# Nanobody substitutions at the strand surface of an Agatevirus integrase

The target was an integrase from Agatevirus, and the sequence used may represent one domain of the protein.

Target sequence: MKASKREASFRKDGSSYFMRLKQTGNTLPQPARITIWKWYWEHVGGVQGWETTRTYNRTFEDWAYAHAVFDEILRRADKVTTQA

The starting design was a 125-residue nanobody (VHH): QVQLQESGGGTVQPGGSLKLSCSAAPEIADDIAIMGWFRQAPGQEREFVAGINLILGSPYYADSVKGRFTISRDNAMNAVYLQMNSVKAEDTAVYYCAARLLGRRGFSPEQYDYWGQGTQVTVSS

In silico complex, binder last:
């Protein structure tokens, strides 16, 4: 059994996101977690930069179902910028 | 166990150049969102110098170094570099590499999860 993680970056409604699907257990049906972070550009104290905030964090008891949810999120994105 | 390792510090003349390096241990690399540099001169608070978003590849700088310093990354080696050009006496400080995990916000030292040991940069005439 390979692949315990998938990652993607995507854009939706003018914002940039990073998504990770990670296996959280080894016993079938393998549990998993999908986490999504949203990027923000901020200016604080004379410094500008990117920040992240977690906007989604859902656990799944079934790896195959979690994988399908991951694919659906990407299908609904405006643009997928990277996948791994 | 060293999580971030700096190198490249030293003595440089005003107007000169110096390149700092920082590498992250493999066990922390997947969770790092931002790597960057802070510096601290004697009697001063640690201040932000430059950072880079490791996921988007976007660098950003404190106003005091913009145009003179360049931060870059090598994700395959889990490393970032700070190219310091046109250095000034006020750049003299201990430079610290720092890393911030996904989901953290802000530029203050309190928002960084891992720190290097520091490397001395001295600008002397």
């Amino acid at each position: 059994m390979k692949a315990s993680k998938r990652e993607a970056s995507f854009r939706k409604d003018g914002s940039s996101y990073f998504m990770r699907l990670k296996q959280t257990g080894n016993t079938l049906p393998q549990p998993a977690r999908i986490t999504i972070w949203k990027w923000y550009w901020e200016h604080v104290g004379g410094v500008q930069g990117w920040e992240t905030t977690r906007t989604y964090n859902r656990t799944f008891e079934d790896w195959a179902y979690a994988h399908a949810v991951f694919d659906e999120i990407l299908r609904r994105a405006d643009k997928v910028t990277t996948q791994a | 166990q060293v999580q971030l390792q700096e190198s490249g510090g030293g003595t440089v003349q005003p107007g000169g150049s110096l390149k700092l390096s920082c590498s992250a241990a493999p066990e922390i690399a997947d969770d790092i969102a931002i790597m960057g540099w802070f510096r601290q001169a004697p009697g001063q608070e640690r201040e932000f110098v430059a950072g880079i978003n490791l996921i988007l590849g976007s660098p950003y700088y404190a106003d005091s170094v913009k145009g003179r310093f360049t931060i870059s990354r090598d994700n395959a080696m889990n490393a970032v570099y700070l190219q310091m050009n046109s250095v000034k006496a006020e750049d003299t400080a201990v430079y610290y590499c720092a890393a911030r995990l996904l989901g953290r916000r802000g530029f203050s030292p309190e928002q960084y999860d891992y720190w290097g040991q520091g490397t001395q940069v001295t600008v002397s005439s």

All structures and binding effects described here are model predictions, not experimental findings. Residues are numbered sequentially along each chain, not by an antibody numbering scheme.

The starting design sat against the target's strands using all three binding loops. In CDR1, Asp30 formed a salt bridge with target Lys5 and a backbone hydrogen bond with target Arg20, which also paired with binder Asp31. In CDR2, Asn53, Ile55, Leu56 and Ser58 covered an aromatic patch made of target Phe18, Trp39 and Trp50, while Tyr60 lay against target Trp41, Gln48 and Gly49.

In CDR3, Leu102 rested on target Phe18 and Trp37, and Phe107 on target Val47, Gln48, Gly49 and Glu51. Binder Arg100, Gly103 and Gly106 made hydrogen bonds involving backbone atoms with target Trp50, Thr52 and Glu51, respectively.

Each step made one substitution in the baseline, meaning the best design up to that point, and was compared with it.

## CDR2 and the target tryptophans

In step 1, p.Ser58Pro scored below the baseline. Binder Ser58 had rested against target Trp50, whereas the proline variant could not be placed on the target with confidence. Proline restricts the backbone and lacks an amide hydrogen, so it may have disturbed the loop shape that brought this position to the tryptophan.

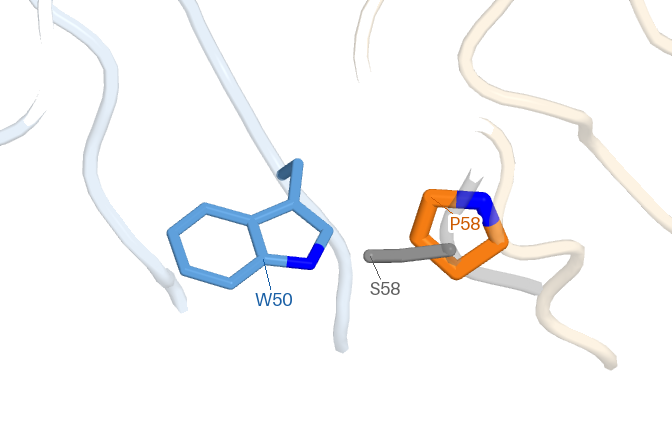
Close-up of p.Ser58Pro near target Trp50, with the old side chain in gray, the new one in orange and target residues in blue. Here and below, any dashes link polar atoms that lie close in one sampled model; the text counts only contacts that most of the models share.

Step 2 introduced p.Asn53Tyr, and predicted binding was weaker. Binder Asn53 had packed against target Trp39 and Trp50, but no dependable binding arrangement emerged with tyrosine. Although aromatic rings often pair well with tryptophan, this site may have suited the compact, neutral amide better than a bulky ring.

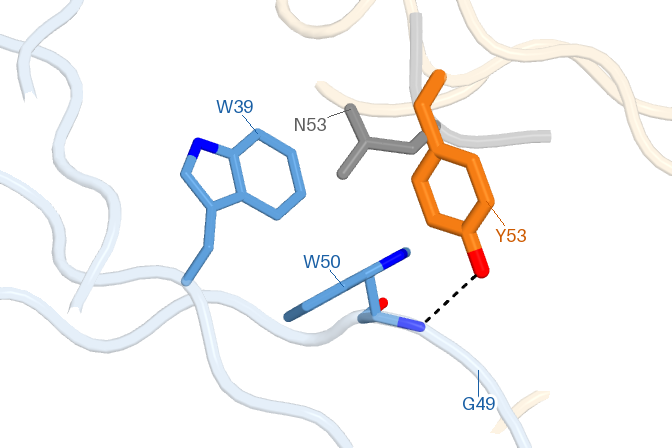
The p.Asn53Tyr substitution with target Trp39, Gly49 and Trp50.

At the same position, p.Asn53Asp also ranked lower in step 3, and the position of the nanobody became uncertain. Aspartate is almost the same size as asparagine, so bulk was an unlikely cause. A negative charge against target Trp39 and Trp50 would probably lose favorable interactions with water and gain little in return.

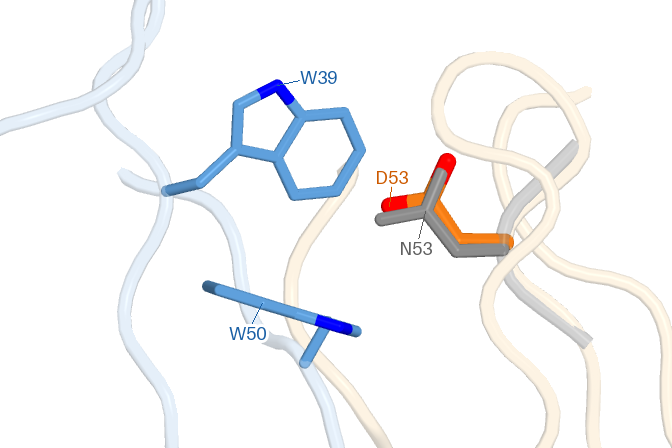
The p.Asn53Asp variant laid onto the earlier design's pose, with target Trp39 and Trp50.

With p.Tyr60Gly in step 4, the design came out behind in the prediction. The binder tyrosine had spanned target Trp41, Gln48 and Gly49, and without it the complex was not reliably modelled. Glycine removed the entire side chain, which suggested that the broad ring had supplied useful packing across these strands.

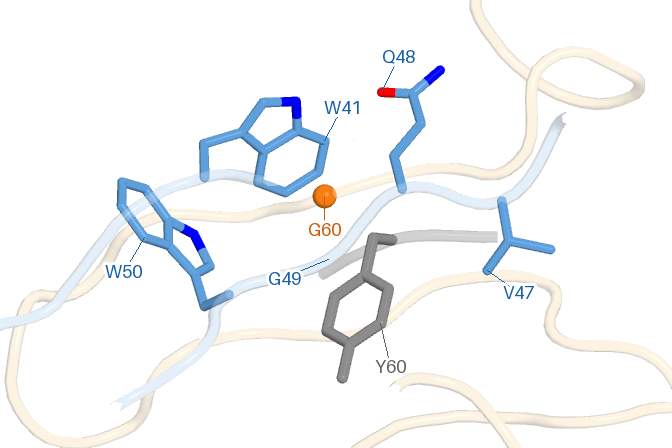
Position 60 in p.Tyr60Gly, shown with target Trp41, Val47, Gln48, Gly49 and Trp50.

## CDR3 along the strand around target Glu51

Step 5 tested p.Phe107Tyr, which reduced predicted binding. Binder Phe107 had lain over target Val47, Gln48, Gly49 and Glu51, while the tyrosine variant had no well-defined placement. The only chemical difference was a hydroxyl group, so the site may have been unable to accept a longer, more polar side chain.

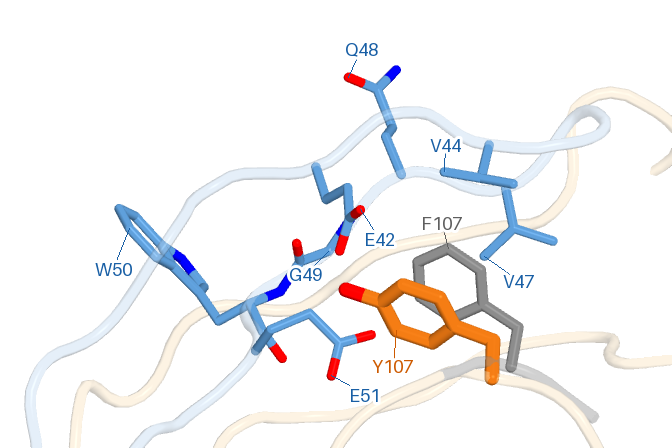
The p.Phe107Tyr substitution among target Glu42, Val44, Val47, Gln48, Gly49, Trp50 and Glu51.

In step 6, p.Gly106Ala ranked below the baseline. Binder Gly106 had made a backbone hydrogen bond with target Glu51, and the alanine variant left the docking uncertain. Glycine permits close approaches and backbone angles that other residues disfavor, and even a methyl group may have interfered with either.

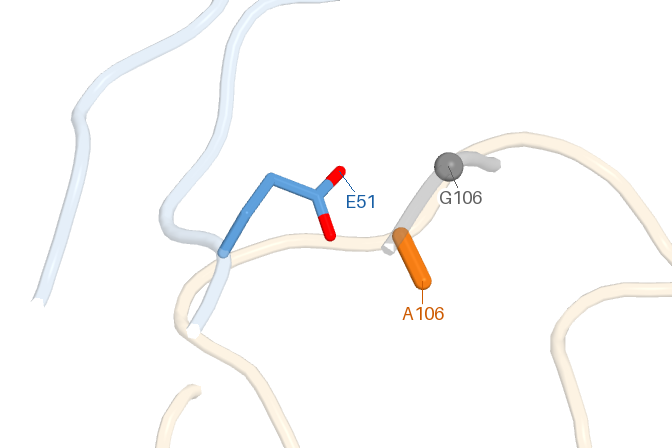
The p.Gly106Ala variant superimposed on the earlier design's pose beside target Glu51.

Predicted binding was weaker for p.Arg104Gly in step 7. Binder Arg104 had only grazed target Glu51 and Thr52, yet its replacement left no trustworthy model of the complex. Such light contact did not explain the result. Added loop flexibility or the loss of positive charge near the glutamate may have contributed.

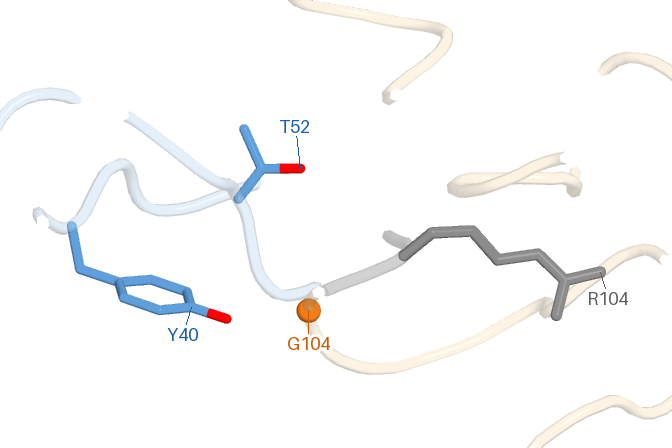
Close-up of p.Arg104Gly with target Tyr40 and Thr52.

In step 8, p.Arg105His scored below the baseline. Binder Arg105 had made only marginal contact with target Glu42, Glu51, Thr52 and Thr53, and the histidine variant was not confidently positioned. Histidine is shorter and mostly uncharged at neutral pH, so it probably complemented the neighboring glutamates less well.

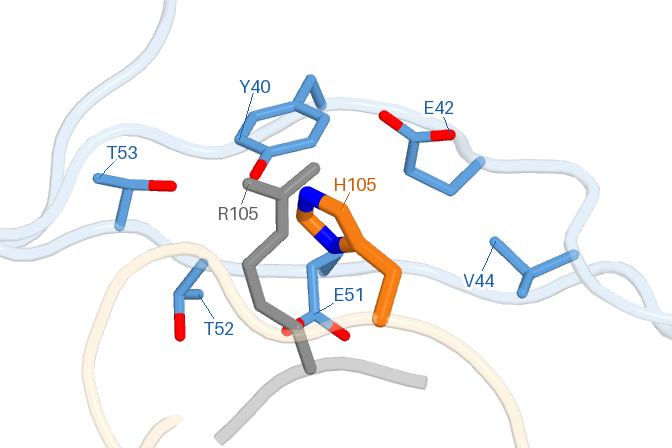
The p.Arg105His substitution with target Tyr40, Glu42, Val44, Glu51, Thr52 and Thr53.

Step 9 tried p.Arg105Ile, which likewise came out behind in the prediction. No reliable contacts could be assigned to the isoleucine, a branched hydrocarbon with nothing to offer the charges of target Glu42 and Glu51. Both replacements were consistent with a preference for a long, positive side chain here, despite the arginine's slight direct contact.

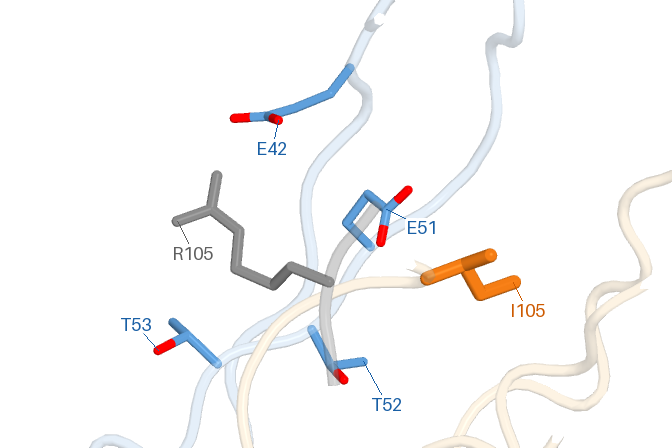
The p.Arg105Ile substitution with target Glu42, Glu51, Thr52 and Thr53.

## Polar contacts of CDR1 and CDR3

For p.Asp30Trp in step 10, predicted binding was reduced. Binder Asp30 had provided the salt bridge to target Lys5 and the backbone hydrogen bond to target Arg20, while the tryptophan variant gave no clear binding mode. A large neutral ring cannot form a salt bridge and was probably a poor match for this basic patch.

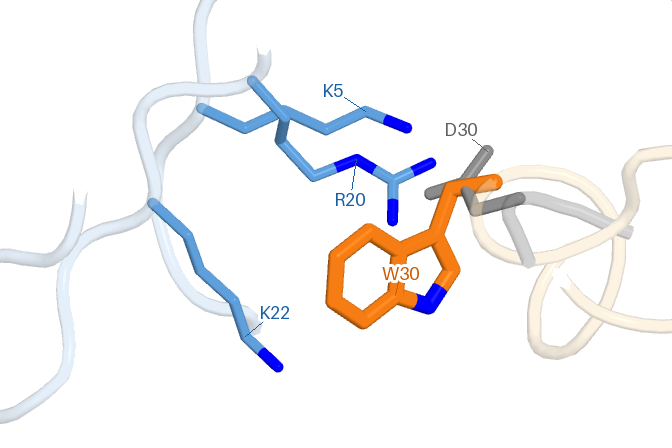
Close-up of p.Asp30Trp with target Lys5, Arg20 and Lys22.

Step 11 introduced p.Gly106Glu, and the variant ranked lower. With the glycine that had hydrogen-bonded to target Glu51 replaced, the modelled placement was again unreliable. Repulsion between the glutamates was possible, but neutral alanine had also scored below the baseline. The simpler inference was that this position tolerated side chains poorly.

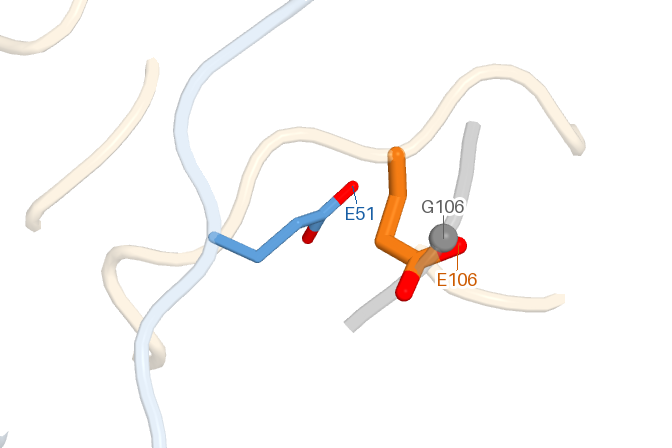
The p.Gly106Glu variant overlaid on the earlier design's pose next to target Glu51.

## Side-chain packing from target Trp39 to Glu51

In step 12, p.Ile34Val scored above the baseline and was carried forward. Ile34, in the binder's CDR1, had just brushed target Trp50, and valine made similarly faint contact with Trp39 and Trp50. These contacts did little to explain the gain. Removing one carbon while keeping a branched, hydrophobic side chain may have let the loop settle more comfortably beside the tryptophans.

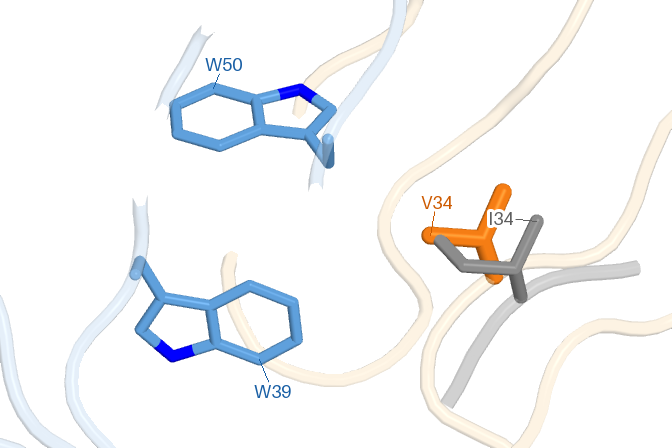
The p.Ile34Val substitution near target Trp39 and Trp50.

Step 13 added p.Phe107Val, and predicted binding was much stronger, making this variant the new baseline. In the preceding design, binder Phe107 had packed against target Glu42, Val47, Gln48, Gly49 and Glu51, and valine met the same residues. The gain therefore seemed to reflect a better fit with existing partners. A compact, nonpolar side chain may have let CDR3 lie closer to the strand, an interpretation that also fitted the lower rank of the larger tyrosine.

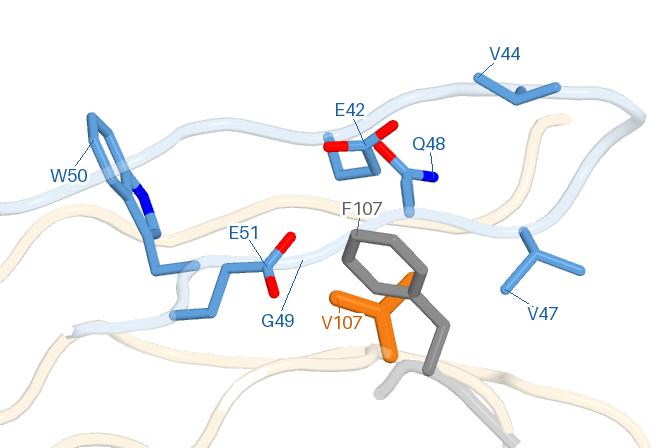
The p.Phe107Val substitution among target Glu42, Val44, Val47, Gln48, Gly49, Trp50 and Glu51.

In step 14, p.Asn53Trp came out far behind in the prediction. Tryptophan kept the asparagine's contacts with target Trp39 and Trp50 and also reached Thr52. Elsewhere, binder Arg100 regained a hydrogen bond to the backbone of target Trp50, but binder Ala33 and Ile55 both lost their packing on target Trp39. The large ring appeared to displace its neighbors, and the new contacts did not compensate. With the tyrosine and aspartate results, this pointed to a preference for a small, neutral residue.

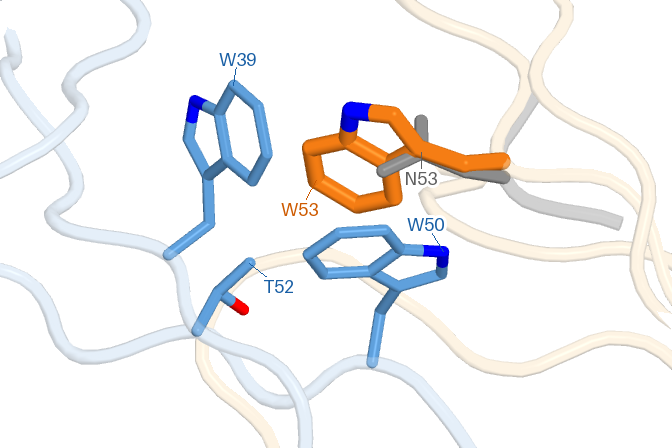
Close-up of p.Asn53Trp with target Trp39, Trp50 and Thr52.

Predicted binding was much weaker with p.Tyr60His in step 15. In the baseline, binder Tyr60 had covered target Trp41, Gln48, Gly49 and Trp50, whereas the histidine variant could not be docked with confidence. Histidine retained a ring, though a smaller and more polar one. Like glycine, it probably could not replace the tyrosine's broad packing surface.

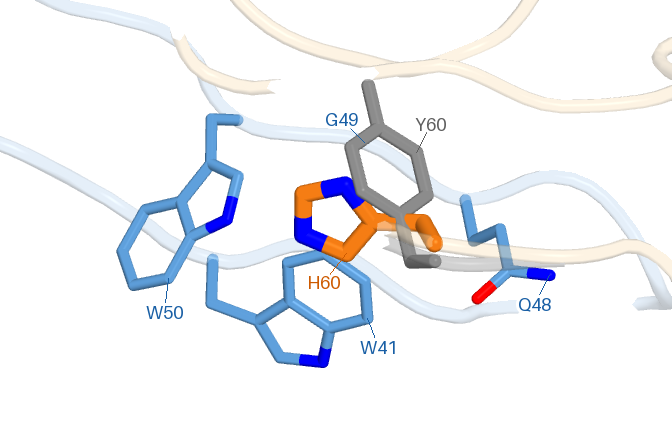
The p.Tyr60His variant placed on the earlier design's pose, with target Trp41, Gln48, Gly49 and Trp50.

In step 16, p.Ser108Val left predicted binding essentially unchanged, and the baseline was kept. Ser108, in the binder's CDR3, had barely reached target Val47, while valine packed against it. The closer hydrophobic contact brought no clear benefit, perhaps because it lay at the margin of the interface.

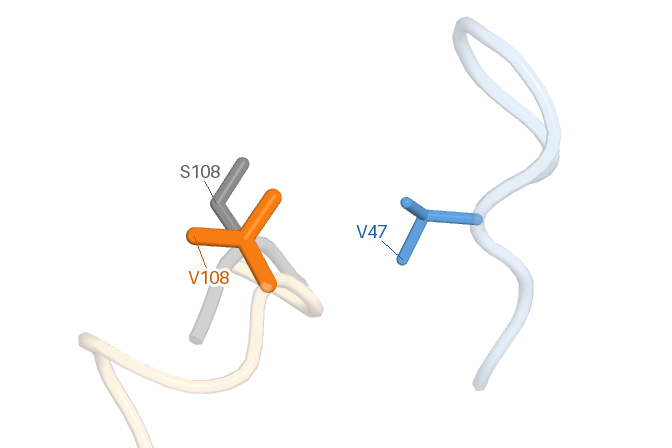
The p.Ser108Val substitution beside target Val47.

## The resulting interface

The best design was p.Ile34Val + p.Phe107Val, which ranked far above the starting design and had a confidently predicted interface.

Final sequence: QVQLQESGGGTVQPGGSLKLSCSAAPEIADDIAVMGWFRQAPGQEREFVAGINLILGSPYYADSVKGRFTISRDNAMNAVYLQMNSVKAEDTAVYYCAARLLGRRGVSPEQYDYWGQGTQVTVSS

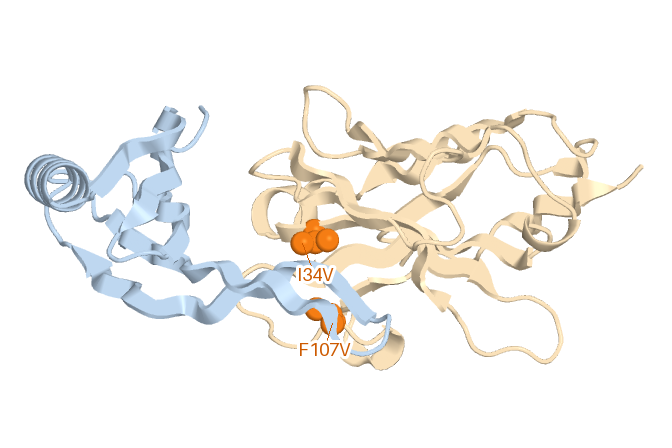
The whole final complex, with the target in pale blue, the binder in pale orange and the side chains that differ from the start as orange spheres.

Several contacts were new relative to the start. Binder Arg104 formed a backbone-to-backbone hydrogen bond with target Thr52, and binder Arg105 packed on target Tyr40, Glu51 and Thr53 and made a salt bridge with Glu51. Binder Ala33 and Val34 rested on target Trp39 and Trp50, respectively. Framework residues Phe48 and Tyr61 engaged target Gln48, through packing and a backbone hydrogen bond. The starting contacts of binder Asp31, Leu56, Ser58 and Arg100 were no longer prominent.

## What the predictions favored against this target

The predictions favored a binder that covered the target's exposed aromatic residues and followed the strand from Val47 to Thr53 closely. On the binder, this meant a compact hydrophobic residue at 107, where valine gave the largest gain, and valine over isoleucine at 34. It also meant small, neutral Asn53 against target Trp39 and Trp50, and the broad ring of Tyr60 across target Trp41, Gln48, Gly49 and Trp50. Binder Ile55 and Leu102 supplied further hydrophobic packing around target Phe18, but neither was varied.

Among the polar contacts, the models preferred acidic binder Asp30 facing target Lys5 and Arg20, basic binder Arg104 and Arg105 near target Glu51, and glycine at binder position 106 for the backbone hydrogen bond to that glutamate.

The predictions disfavored bulk or negative charge at binder position 53, aromatic rings at 107, either side chain tried at 106, proline at 58, smaller residues at 60, and loss of the charges at 30, 104 and 105. Additional contacts alone, as at 53 and 108, did not improve predicted binding.